# Nanobody variants against an EthD family reductase

The target was an EthD family reductase from Halobacteria.

Target sequence: MTKLAITLRRREGTSFEEFREYYREEHAPLAADLPGLERYAVSFPSDPESASYDALAELYFPDGETMAAAFDSDLGREVTTDAETFADMDAAERVVLEEDVVVD

Starting nanobody, numbered sequentially rather than by an antibody scheme: QVQLQESGGGLVQAGGSLRLSCTTSGFNSYFYTISWFRQAPGEEREFVGAIRGEDGSTDYADSVEGRFTISRDNAKNTFYLQMNSLKTEDTAVYYCARDRFFSDDYRDPAAPDVWGQGTQVTVSS

All structures and outcomes described here were predicted by computation, and none was verified by measurement.

(1) Introducing F27D and F101Y into the binder decreased its predicted affinity, so the starting design remained the baseline, the best design so far. The edits put a charge in CDR1 and a hydroxyl in CDR3. Neither design could be placed reliably on the target, so contacts offered no explanation.

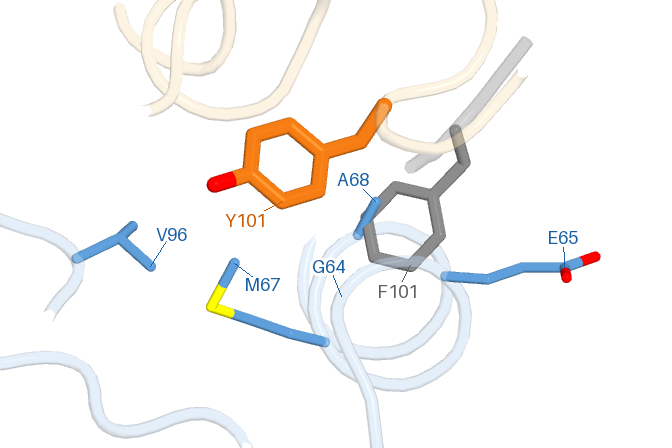
F101Y near target G64, E65, M67, A68 and V96, with the old binder overlaid on the new pose (old side chain gray, new orange, target residues blue). Throughout, dashed lines are the polar contacts of just the one model drawn; the description keeps to bonds found in a majority of the models.

(2) Against the baseline, N28S, E54R and A110S were predicted to give a poorer binder. They shortened a polar CDR1 side chain, reversed a CDR2 charge and added a CDR3 hydroxyl. The binding geometry stayed uncertain, and no single edit could be blamed.

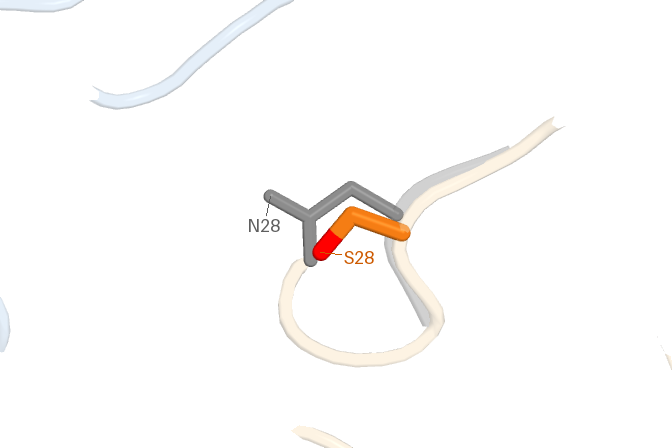
N28S, with the old binder overlaid on the new pose and no target residue near enough to draw.

(3) The variant with F27R and R52W came out worse than the baseline in the predictions. CDR1 traded an aromatic ring for a positive charge, and CDR2 did the reverse. Again there was no dependable structure to interpret.

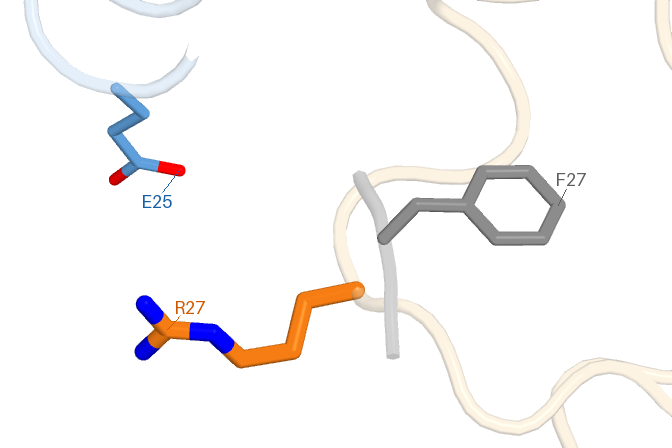
F27R near target E25, with the old binder overlaid on the new pose.

(4) Introducing Y30K and Y32F lowered the expected affinity. One CDR1 tyrosine became a flexible cation and the other lost its hydroxyl, but with the pose unresolved, the cause remained unclear.

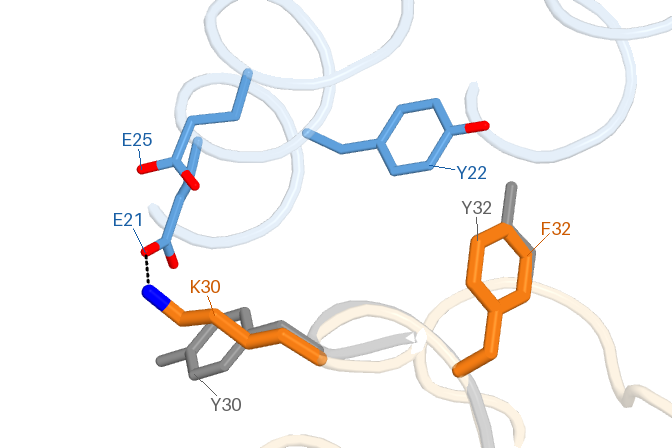
Y30K and Y32F near target E21, Y22 and E25, with the old binder overlaid on the new pose.

(5) Against the baseline, F102L was predicted to make a better binder, and it was carried forward. The nanobody now adopted a well-defined pose, with L102 of CDR3 resting against the target's strand residues R94 and V96. Leucine may have fitted the valine and the aliphatic stem of the arginine better than a larger, rigid ring did.

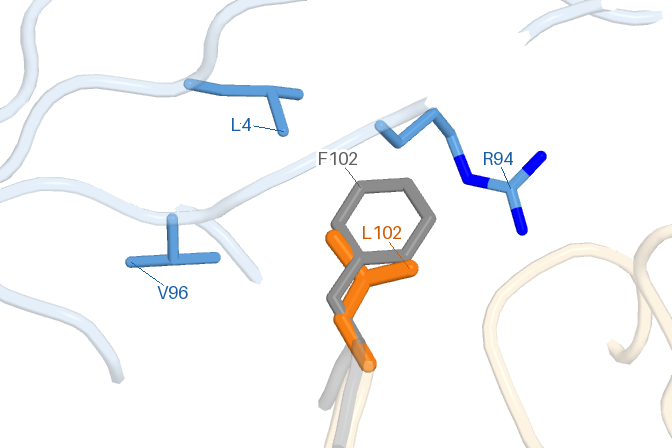
F102L beside target L4, R94 and V96.

(6) With G26E and L102Q, predicted binding was far worse than the baseline's, and both edits were dropped. Binder G26 had only grazed target D72 and R77, while L102 had lain against target R94 and V96. The variant had no reliable pose. A polar amide probably suited the leucine's nonpolar contact poorly, although G26E could also have contributed.

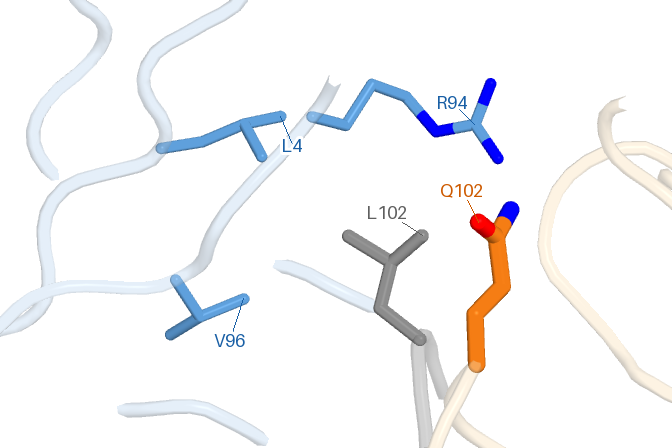
L102Q near target L4, R94 and V96, with the variant overlaid on the earlier pose.

(7) Introducing E54G sharply decreased the predicted affinity, so the baseline stood. In CDR2, E54 had leaned on target R94 and formed a salt bridge with it; with glycine there, the binder's placement became uncertain. Lost charge need not have been the cause, because glycine also makes a backbone more flexible and may have loosened the loop.

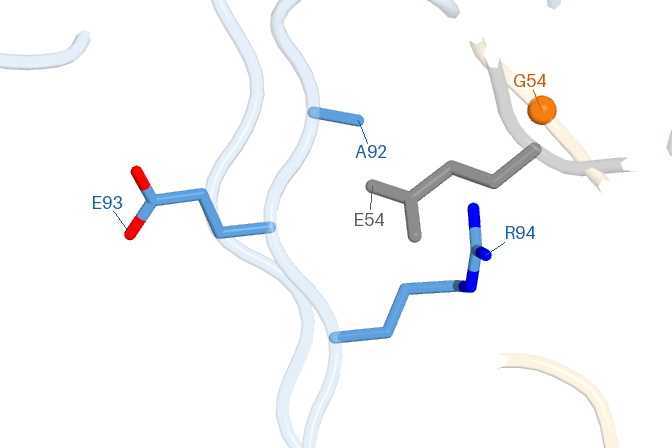
E54G near target A92, E93 and R94, with the variant overlaid on the earlier pose.

(8) Against the baseline, Y30L and P112M were predicted to give a far better binder, and both were kept. In CDR1, L30 preserved the tyrosine's packing against target T80, M89 and R94 but lost its hydrogen bonds to R94 and the M89 backbone. Binder F27 also stopped packing against target D72.

In CDR2, E54 exchanged its salt bridge and packing with target R94 for a hydrogen bond between their backbones. The binder's G53 backbone also bonded to R94, and its D55 approached the like-charged target E93. The smaller leucine may have let CDR2 settle against the target strand. Position 112 in CDR3 made no lasting target contact before or after, but an indirect contribution could not be excluded.

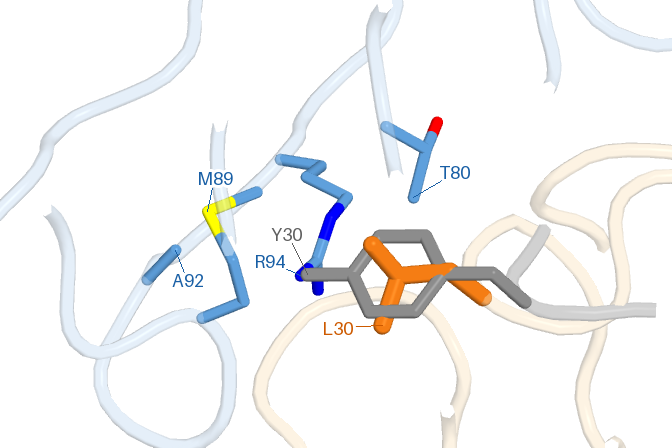
Y30L among target T80, M89, A92 and R94.

(9) The combination of N28L, F31Y and F101Y was computed to bind far worse than the baseline and was discarded. Binder N28 had hydrogen-bonded to target T80 and the backbone of F71 and G76, which a leucine side chain cannot do. Binder F31 had nestled against target I6, F71 and R94, and binder F101 against target M67, A68, F71 and V96. Losing the amide or burying hydroxyls on these largely nonpolar surfaces could explain why no clear pose remained.

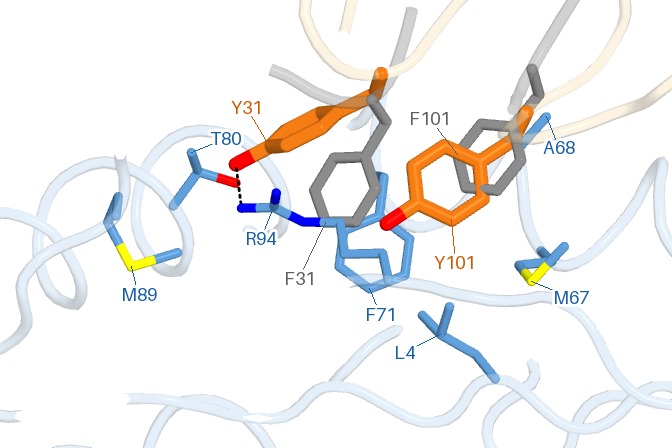
F101Y and F31Y with target L4, M67, A68, F71, T80, M89 and R94.

(10) Introducing D55N left the predicted affinity about the same, and the baseline kept D55. The neutral amide in CDR2 maintained contact with target E93 while removing the pairing of negative charges. That repulsion apparently cost little, perhaps because water screened it.

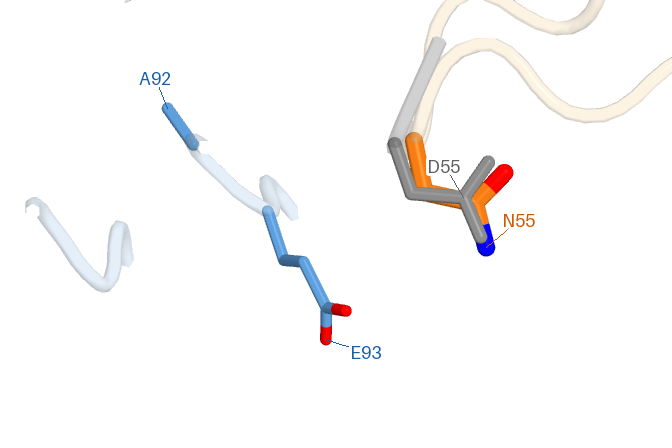
D55N beside target A92 and E93.

(11) Against the baseline, L30P, Y32H and E54K were predicted to yield a better binder, which became the new baseline. P30 still touched target T80 and, though no longer packed against M89 or R94, made a backbone hydrogen bond to R94. H32 kept the hydrogen bond to target D72 without the tyrosine's packing. K54 kept the backbone pairing with target R94, which evidently did not require an acidic side chain.

Elsewhere, binder N28 gained packing against target D72 and T80, F101 lost touch with target V96, and D55 no longer held its charge near target E93. Proline may have stiffened CDR1 in a useful shape, but the edits were not tested separately.

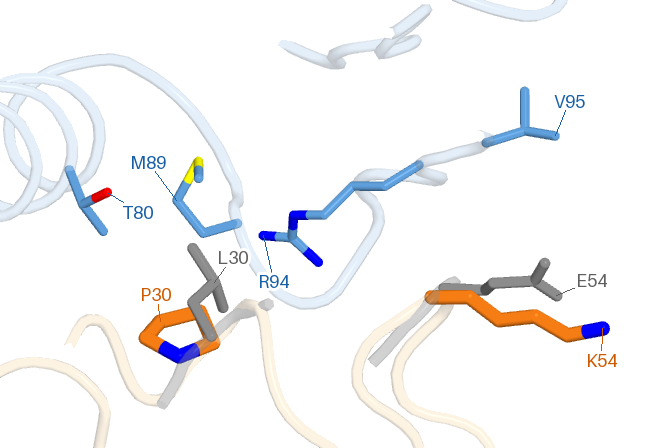
L30P and E54K with target T80, M89, R94 and V95.

(12) The G53K variant fared far worse than the baseline in the predictions and was set aside. Position 53 lost its backbone hydrogen bond to target R94, and the lysine found no stable partner. Binder N28 lost its contacts with target D72, as did F31 with target I6. New salt bridges, from K54 to target E93 and from R98 to target D72, did not compensate. Glycine probably allowed a close approach or backbone shape that a long side chain hindered.

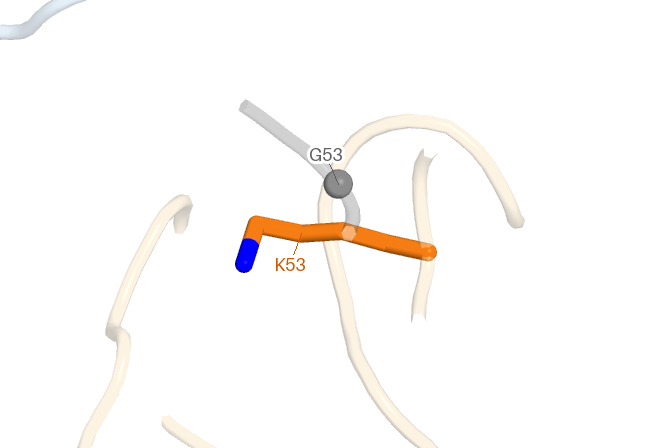
G53K, with no target residue near enough to draw.

(13) Introducing H32F and K54F greatly reduced the expected affinity, and neither was retained. The variant could not be placed with confidence. Phenylalanine could not reproduce the hydrogen bond that both tyrosine and histidine had offered target D72. Binder K54 had bonded to target R94 through its backbone, so any harm from a ring there was harder to explain.

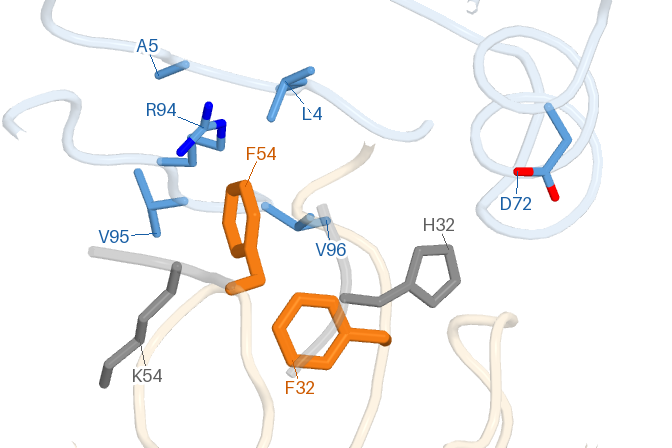
K54F and H32F with target L4, A5, D72, R94, V95 and V96.

(14) Against the baseline, F27W, N28Y and F31R were predicted to leave a far poorer binder, and they were rejected. No trustworthy pose emerged. Binder F27 had merely brushed target D72 and R77, making the other edits likelier causes. Tyrosine may have been too large for N28's niche among the target's helical residues, and arginine put a charge where F31 had met the hydrophobic target residues I6 and F71.

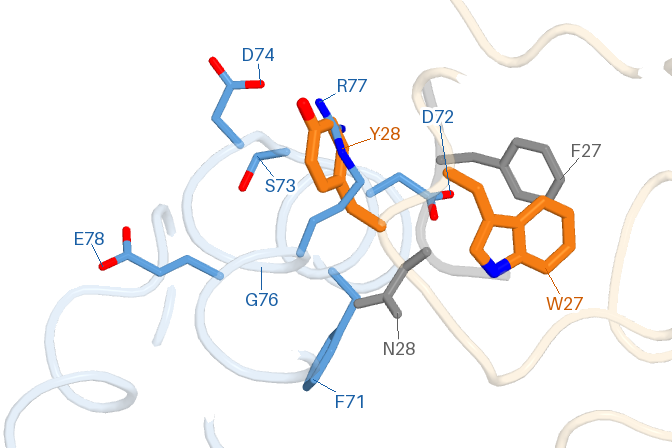
N28Y and F27W near target F71, D72, G76 and R77, with the variant overlaid on the earlier pose.

(15) N28S alone was modelled as binding worse than the baseline, so asparagine stayed. Serine preserved the hydrogen bonds to target F71, D72 and T80, but lost the bond to the G76 backbone and the packing against F71, D72 and R77. It seemed suitably polar but too short to span the site.

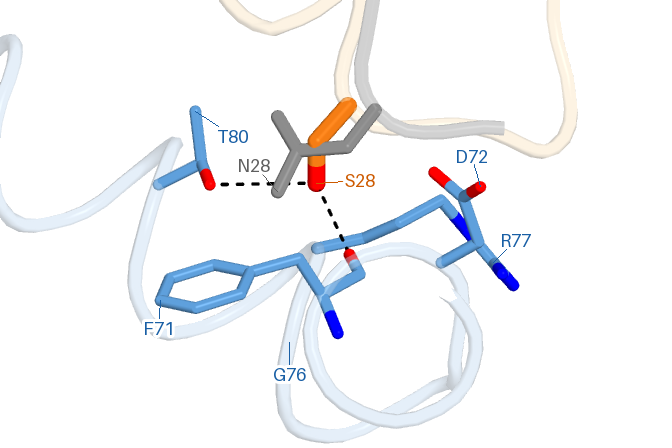
N28S among target F71, D72, G76, R77 and T80.

(16) Introducing G26D, F31W and G53Q decreased the predicted affinity by a large margin, leaving the baseline in place. D26 formed a salt bridge with target R77 but sat near the negative D72. W31 kept the phenylalanine's partners, reached target L4 and hydrogen-bonded to T80, while Q53 lost the backbone bond to target R94.

The pose shifted: binder K54 engaged target D90 and A92, while N28 lost its hold on target F71 and its backbone bond to D72. The added contacts apparently did not repay those displaced. Replacing G53 had been damaging alone in variant 12, but its share here was unknown.

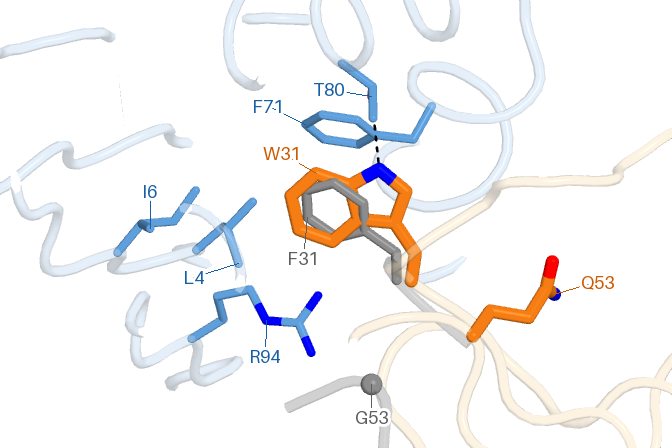
F31W and G53Q with target L4, I6, F71, T80 and R94.

The best design overall was variant 11, which carried Y30P, Y32H, E54K, F102L and P112M and was predicted to bind far better than the start.

Final sequence: QVQLQESGGGLVQAGGSLRLSCTTSGFNSPFHTISWFRQAPGEEREFVGAIRGKDGSTDYADSVEGRFTISRDNAKNTFYLQMNSLKTEDTAVYYCARDRFLSDDYRDPAAMDVWGQGTQVTVSS

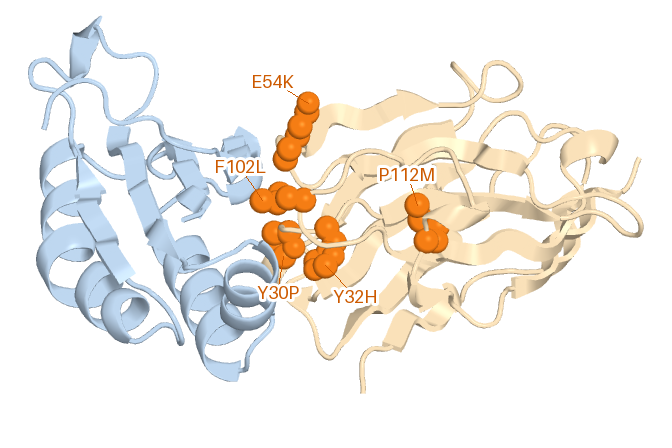
The final complex, with the target pale blue, the binder pale orange and side chains that differ from the start as orange spheres.

For this target, the predictions favored nonpolar binder side chains on the hydrophobic surface: F31 against target I6 and F71, F101 against M67, A68 and F71, and L102 against V96 and R94. Beside these, they favored N28 for hydrogen bonds to the target's helical residues, a hydrogen-bond donor at position 32 for target D72, and a compact proline or leucine at position 30 against target T80, though the edits at 30 and 32 were never isolated.

In CDR2, the favored designs held target R94 through backbone bonds, with glycine at 53 and either glutamate or lysine at 54. Framework R72 formed a salt bridge with target D90, and framework N74 hydrogen-bonded to target E84 and D90, but neither was varied.

The predictions argued most directly against lysine at binder position 53, glycine at 54, serine at 28 and phenylalanine at 102. Combined edits also suggested avoiding bulky residues at 28, loss of the donor at 32, and added polarity or charge at 31, 101 and 102.